An aspartate sat in a short loop between two strands of the target, an archaeal SRPBCC family protein. The site around it included a pair of lysines and two phenylalanines on a helix, and I compared a series of antibody Fv variants against that surface. Every structure and binding effect here was predicted by computation, and none was measured.

The target: MKESHGKNFKKIISHRHRKKTIKIKASKDKVWRKISNIAGLPTWVVDVKKTVYLSKKKKDVGAVRLITFADGNQIEEHIVAWKTGEYFTYVATDGLPLRAYVATISIKPKSKNLVELTWQSYINSKKMSEKQFTEFLAFMGSFYEASLENLKSLLQK

The starting antibody: VH: QVQLQQSGPRLVRPSQTLSLTCAISGDSDKTKVRSYSWIRQSPSRGLEWLGRTYTKPYFDNDYAVSVKSRITVNPDTSRNQFTLQLNSVTPEDTALYYCARPNTSNPRLASALHYWGQGTLVTVSS VL: QSALTQPASVSGSPGQSITISCTGTSSVIRNNDDISWYQQHPDKAPKVLLYEVSERPSGVSSRFSGSKSGNTASLTISGLQAEDQADYHCSSWVYKIGYVFGGGTKLTVL

HC and LC mark the antibody's heavy and light chains, and residues without either label belong to the target. Numbering runs sequentially along each chain. Each design was built on, and compared with, the best so far, which I'll call the reference.

## Design 1: HC Phe59Leu

HC Phe59, in CDR-H2, rested against Asn73 and Leu96. The HC Phe59Leu variant gained predicted affinity and became the reference. The leucine only grazed Asp71 and Asn73, and HC Pro57 and LC Tyr95 lost some packing. The contacts didn't explain the gain, though the ring may have been an awkward fit.

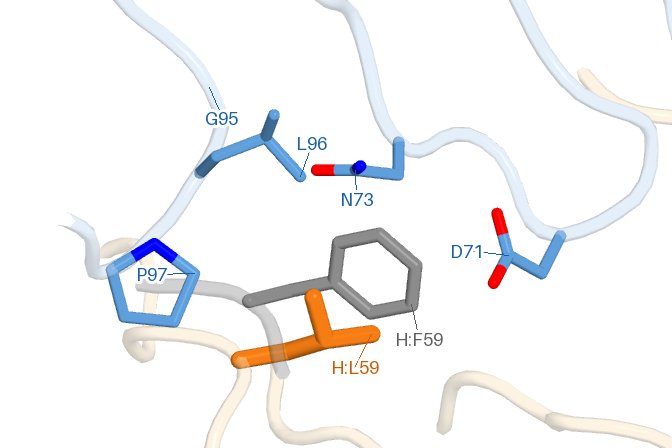
HC Phe59Leu near Asp71, Asn73 and Leu96, with the old side chain gray, the new one orange and target residues blue. In every panel, a dashed line is a polar contact in that particular model; the text goes by what most predictions agree on, which may be fewer bonds.

## Design 2: HC Pro107Leu

In CDR-H3, HC Pro107 lay against Lys49 and Ala70. Here was the call for HC Pro107Leu: predicted binding was down, so proline stayed. Leucine kept Ala70 but lost Lys49. Proline's rigid ring probably helped hold the loop against both.

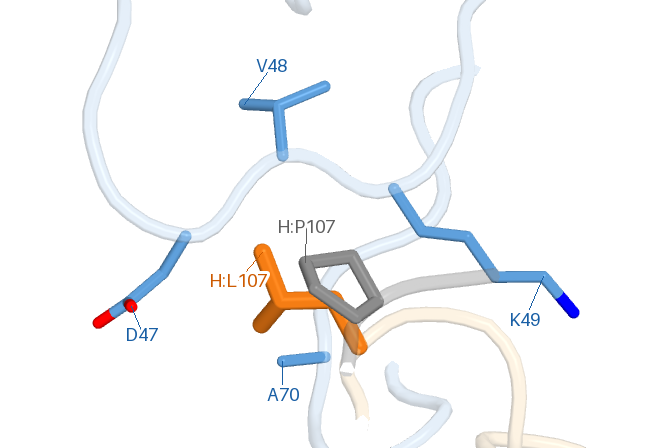
HC Pro107Leu beside Lys49 and Ala70.

## Design 3: HC Tyr54His

HC Tyr54, in CDR-H2, covered Asp71, the loop aspartate, and nearby Asn73. In the HC Tyr54His variant, modelled recognition of the target was far poorer, and the swap was dropped. Histidine touched only Asn73, suggesting that a smaller, more polar ring covered this loop less well.

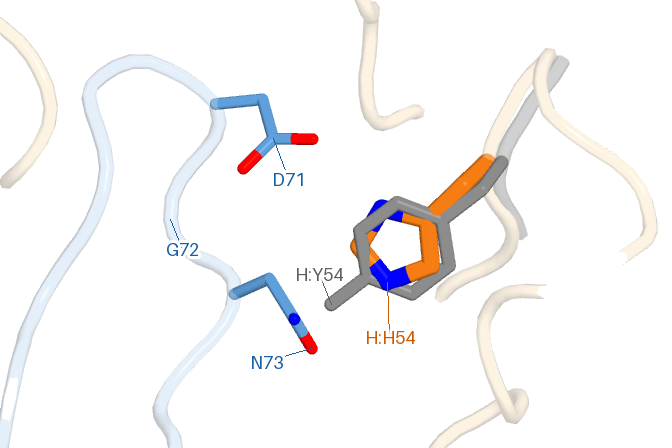
HC Tyr54His with Asp71, Gly72 and Asn73.

## Design 4: HC Thr104Lys and LC Glu52Trp

HC Thr104, in CDR-H3, had no stable partner in the reference, while LC Glu52, in CDR-L2, formed a salt bridge with Lys49. Taken together, HC Thr104Lys and LC Glu52Trp were predicted to disfavor binding strongly, and neither was kept.

Neither new side chain settled on the target. HC Asp60 gained a salt bridge to Lys127, but CDR-H3 lost its packing against Ala70 and a hydrogen bond to Lys49. Added bulk or positive charge near that lysine could have been responsible, and I couldn't separate the two swaps.

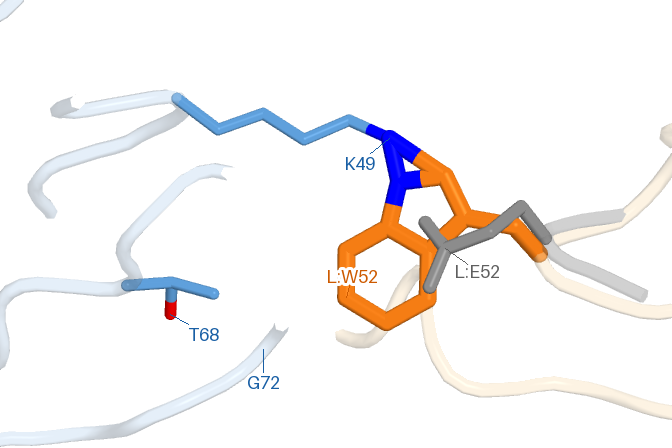
LC Glu52Trp near Lys49, Thr68 and Gly72, with the old binder superposed on the new pose.

## Design 5: HC Arg52His

HC Arg52, in CDR-H2, leaned on Gly72 and hydrogen-bonded to its backbone. The computed effect of HC Arg52His on binding was strongly negative, so arginine remained. The variant couldn't be placed reliably on the target. Histidine, shorter and mostly uncharged, may have failed to fill the arginine's space or support its neighbors.

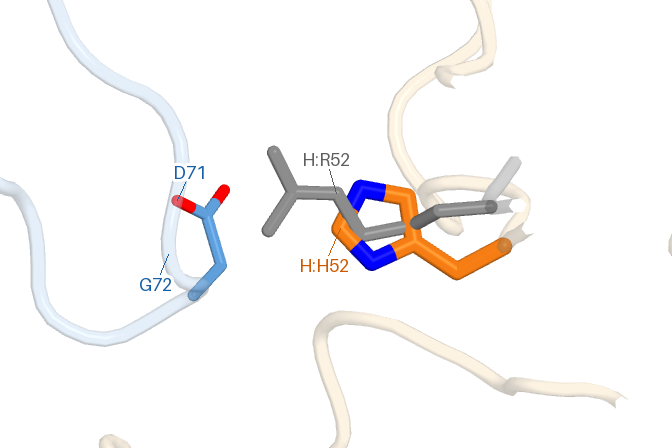
HC Arg52His beside Asp71 and Gly72.

## Design 6: HC Tyr54His and HC Asp60Thr

This design paired HC Tyr54His with HC Asp60Thr in CDR-H2. The tyrosine had covered Asp71 and Asn73, and the aspartate had just brushed Pro97. If I had to sum up the prediction in a word, it'd be worse, and the reference stood.

Histidine now hydrogen-bonded to Asp71 and touched Asn73, while threonine bonded to the backbone of Gly95 and Leu96. The loss was smaller than with histidine alone, so threonine may have partly compensated.

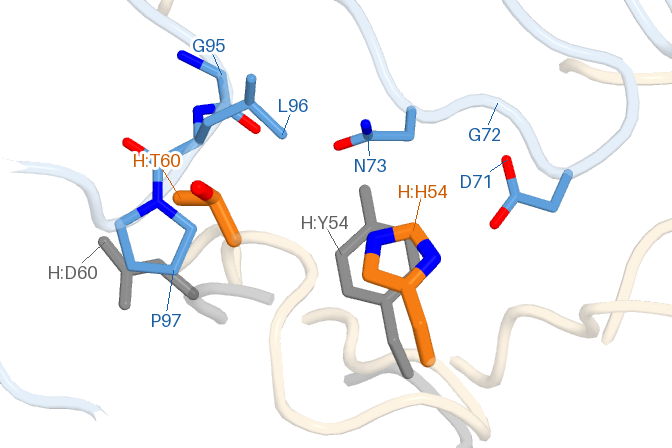
HC Tyr54His and HC Asp60Thr with Asp71, Asn73, Gly95 and Leu96.

## Design 7: HC Tyr58Leu and HC Leu59Phe

HC Tyr58, in CDR-H2, nestled against Met128 and Phe136, while HC Leu59 skimmed Asp71 and Asn73. The variant with HC Tyr58Leu and HC Leu59Phe lost a great deal of predicted affinity and was set aside.

The new leucine met Phe136 and Phe139, and the restored phenylalanine returned to Asn73 and Leu96. Undoing the first swap probably cost something, and removing an aromatic ring beside the helix may have added to it.

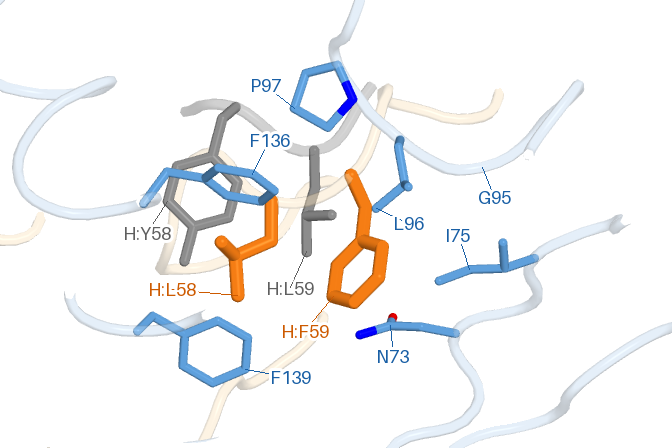
HC Tyr58Leu and HC Leu59Phe near Asn73, Leu96, Phe136 and Phe139, with the old binder superposed on the new pose.

## Design 8: LC Asp34Asn

LC Asp34, in CDR-L1, formed salt bridges with Lys49 and Lys50. The call for LC Asp34Asn was that predicted binding fell sharply, and aspartate stayed. No dependable bound arrangement emerged. Asparagine is nearly the same size but neutral, which pointed to negative charge as the property that mattered beside these lysines.

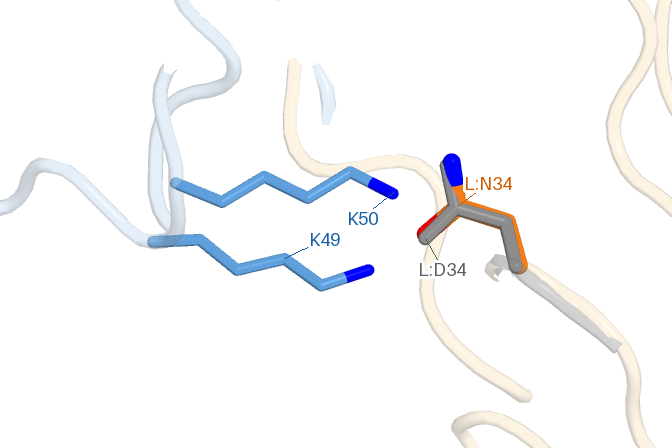
LC Asp34Asn beside Lys49 and Lys50, with the variant superposed on the earlier design's pose.

## Design 9: HC Val33Ser and HC Asp60Gln

HC Val33, in CDR-H1, made no lasting contact, and HC Asp60 lay at the edge of Pro97. With HC Val33Ser and HC Asp60Gln, modelled recognition was better, and both swaps entered the reference.

Serine sat against Asp71 and hydrogen-bonded to it, while glutamine only brushed Leu96 and Pro97. Elsewhere, LC Tyr95 regained Leu54 and HC Ala110 left Ala70. A small hydroxyl group suits an aspartate, making serine a plausible contributor, but neither swap was tested alone.

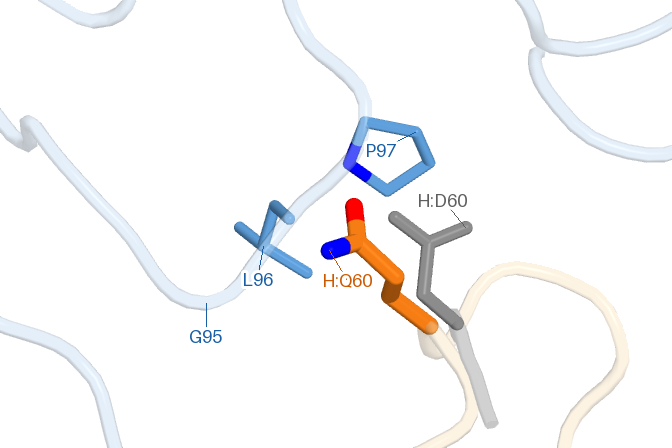
HC Asp60Gln near Gly95, Leu96 and Pro97.

## Design 10: HC Tyr54Phe

HC Tyr54Phe removed the hydroxyl from the ring over Asp71 and Asn73. Taken on its own, it appeared binding-neutral in the prediction, so tyrosine stayed. Phenylalanine covered both residues and Gly72 as well. Given the histidine results, the six-membered ring seemed to matter more than its hydroxyl.

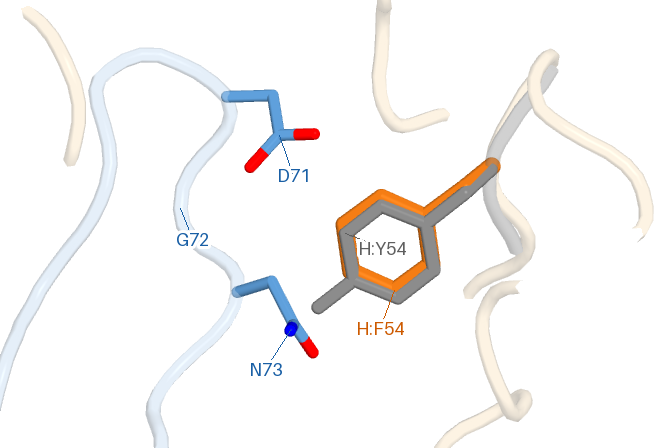
HC Tyr54Phe with Asp71, Gly72 and Asn73.

## Design 11: LC Tyr95Ile

LC Tyr95, in CDR-L3, lay across Leu54, Leu66, Gln74 and Glu76, and hydrogen-bonded to Glu76 and Asp94. The expected effect of LC Tyr95Ile on binding was negative, and it wasn't kept.

Isoleucine touched Lys50, Val52 and Leu66 but had no hydroxyl for the acidic pair. HC Arg52 and LC Trp93 also lost hydrogen bonds, although HC Tyr54 gained one. This partly greasy, partly polar patch probably suited tyrosine's mixed character.

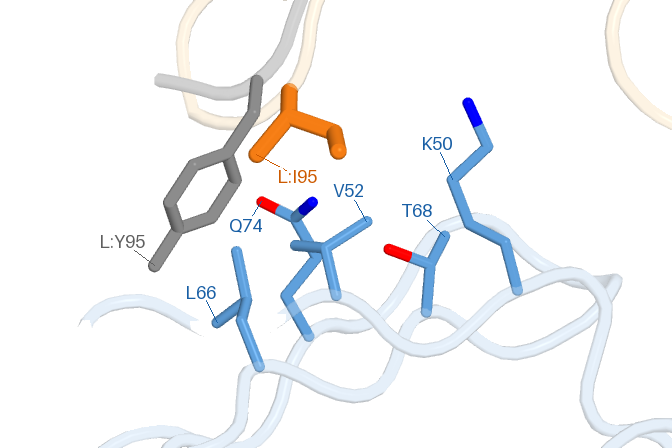
LC Tyr95Ile near Lys50, Val52, Leu66 and Gln74, with the old binder superposed on the new pose.

## Design 12: HC Leu59Ala

HC Leu59 by now rested on Asn73. My one word for the predicted effect of HC Leu59Ala would be neutral, and leucine remained. Alanine hardly reached Asn73 and Pro97, while HC Lys56 picked up a salt bridge to Asp71 and a hydrogen bond to Asn73. Either leucine contributed little directly, or the lysine made up the difference.

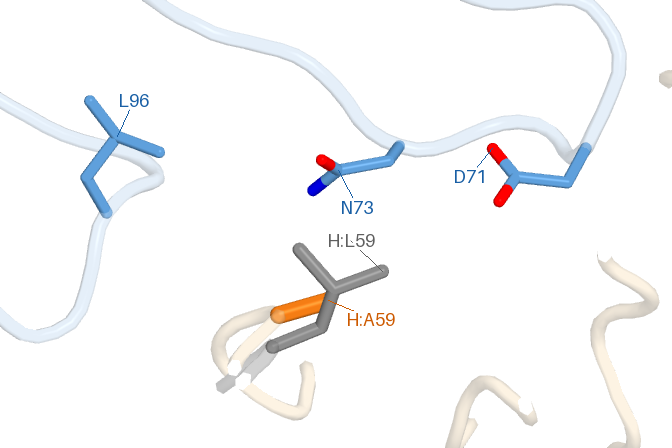
HC Leu59Ala near Asp71, Asn73 and Leu96.

## Design 13: LC Trp93Ala

LC Trp93, in CDR-L3, pressed against Gln74 and hydrogen-bonded to it. The LC Trp93Ala variant lost predicted affinity and was dropped. Alanine found no stable partner, HC Arg52 came away from Gly72, and LC Tyr95 left Leu54. Cutting so large a side chain to a methyl group may have left a gap.

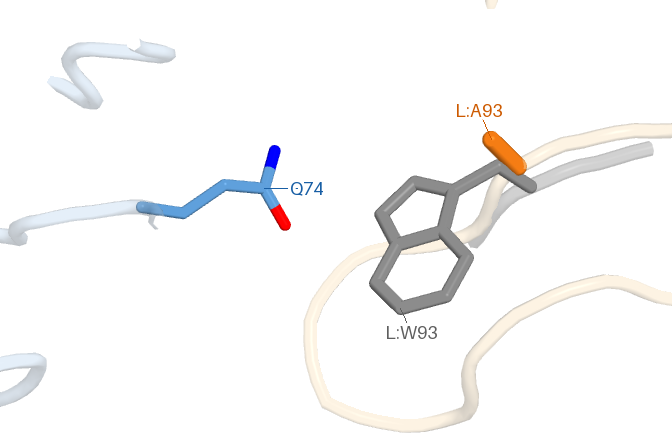
LC Trp93Ala beside Gln74.

## Design 14: LC Trp93Gln

LC Trp93Gln replaced the same tryptophan against Gln74. This time the call was that predicted binding stayed flat, and the reference was unchanged.

Glutamine only skimmed Gly72 and Gln74, so a medium-sized polar side chain may have filled enough space. HC Arg52 again lost Gly72, suggesting that this contact alone explained neither the alanine result nor the earlier cost of replacing the arginine.

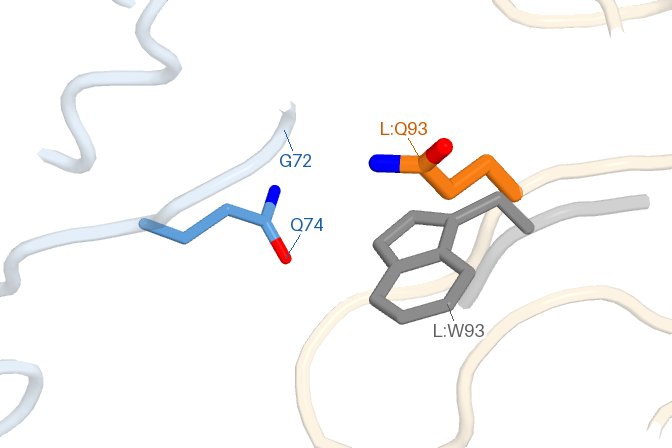
LC Trp93Gln beside Gly72 and Gln74.

## Design 15: HC Tyr58Ser and LC Tyr95Ala

HC Tyr58 touched Met128, Glu135, Phe136 and Phe139, while LC Tyr95 spanned Leu54, Leu66 and Gln74 and bonded to Glu76 and Asp94. With HC Tyr58Ser and LC Tyr95Ala, computed recognition was far poorer, so both tyrosines stayed. The complex was too uncertain to read contacts from. Stripping rings from separate patches probably removed too much packing, though each swap's share was unknown.

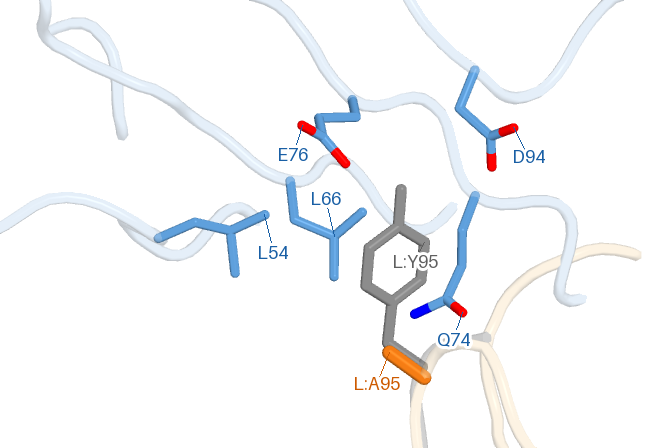
LC Tyr95Ala near Leu54, Leu66, Glu76 and Asp94, with the variant superposed on the earlier design's pose.

## Design 16: LC Glu52Asn

LC Glu52Asn replaced a glutamate that paired with Lys49. By itself, the swap appeared neutral for modelled binding, and glutamate was retained. Asparagine scarcely reached the lysine, so this salt bridge seemed dispensable, perhaps because LC Asp34 still supplied a negative charge.

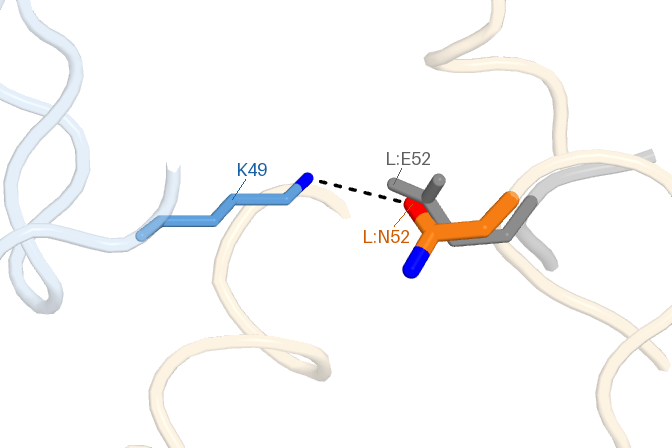
LC Glu52Asn beside Lys49.

## Design 17: HC Ser111Phe

HC Ser111, in CDR-H3, made only glancing contact with Lys49. The predicted effect of HC Ser111Phe on binding was positive, and it became the reference.

The ring settled against Lys49, Thr68 and Gly72. HC Ala110 now touched Lys49 too, and the backbone of HC Arg108 hydrogen-bonded to it. Lysine has a long hydrocarbon stem, and the ring probably filled spare room alongside it.

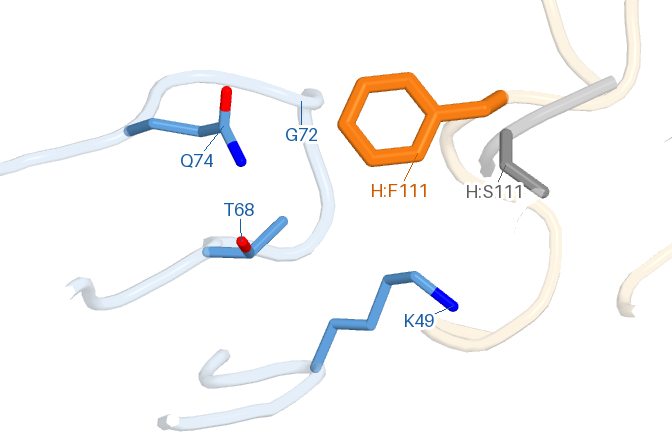
HC Ser111Phe with Lys49, Thr68, Gly72 and Gln74.

## What the predictions favored

Design 17 was the best overall, with predicted binding far better than the start's. It carried HC Val33Ser, HC Phe59Leu, HC Asp60Gln and HC Ser111Phe.

Its sequence: VH: QVQLQQSGPRLVRPSQTLSLTCAISGDSDKTKSRSYSWIRQSPSRGLEWLGRTYTKPYLQNDYAVSVKSRITVNPDTSRNQFTLQLNSVTPEDTALYYCARPNTSNPRLAFALHYWGQGTLVTVSS VL: QSALTQPASVSGSPGQSITISCTGTSSVIRNNDDISWYQQHPDKAPKVLLYEVSERPSGVSSRFSGSKSGNTASLTISGLQAEDQADYHCSSWVYKIGYVFGGGTKLTVL

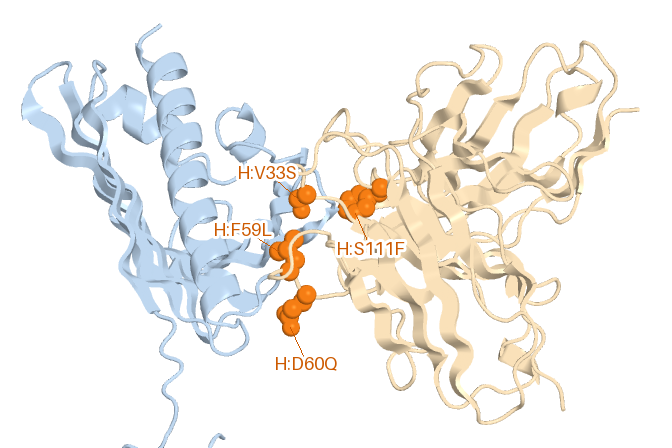
The whole final complex, with the target pale blue, the binder pale orange and side chains that differ from the start as orange spheres.

Around Lys49 and Lys50, the predictions favored a negative charge at LC 34, proline at HC 107 and phenylalanine at HC 111. The charge at LC 52 appeared optional. Over Asp71, Gly72 and Asn73, they favored arginine at HC 52 and tyrosine or phenylalanine at HC 54. Serines at HC 33 and HC 35 supplied hydrogen bonds there, though the first was tested only alongside HC Gln60 and the second was never varied.

For the patch spanning Leu66, Glu76 and Asp94, tyrosine was preferred at LC 95, and either tryptophan or glutamine served at LC 93 beside Gln74. Tyrosine at HC 58 looked worth keeping against the helix, on the evidence of paired swaps only.

The predictions argued against histidine at HC 52 or HC 54, leucine at HC 107, a neutral amide at LC 34, alanine at LC 93 and isoleucine at LC 95, as well as HC Lys104 combined with LC Trp52. The value of an aromatic ring depended on its place: phenylalanine was favored at HC 111, whereas HC 59 was better left as leucine or alanine.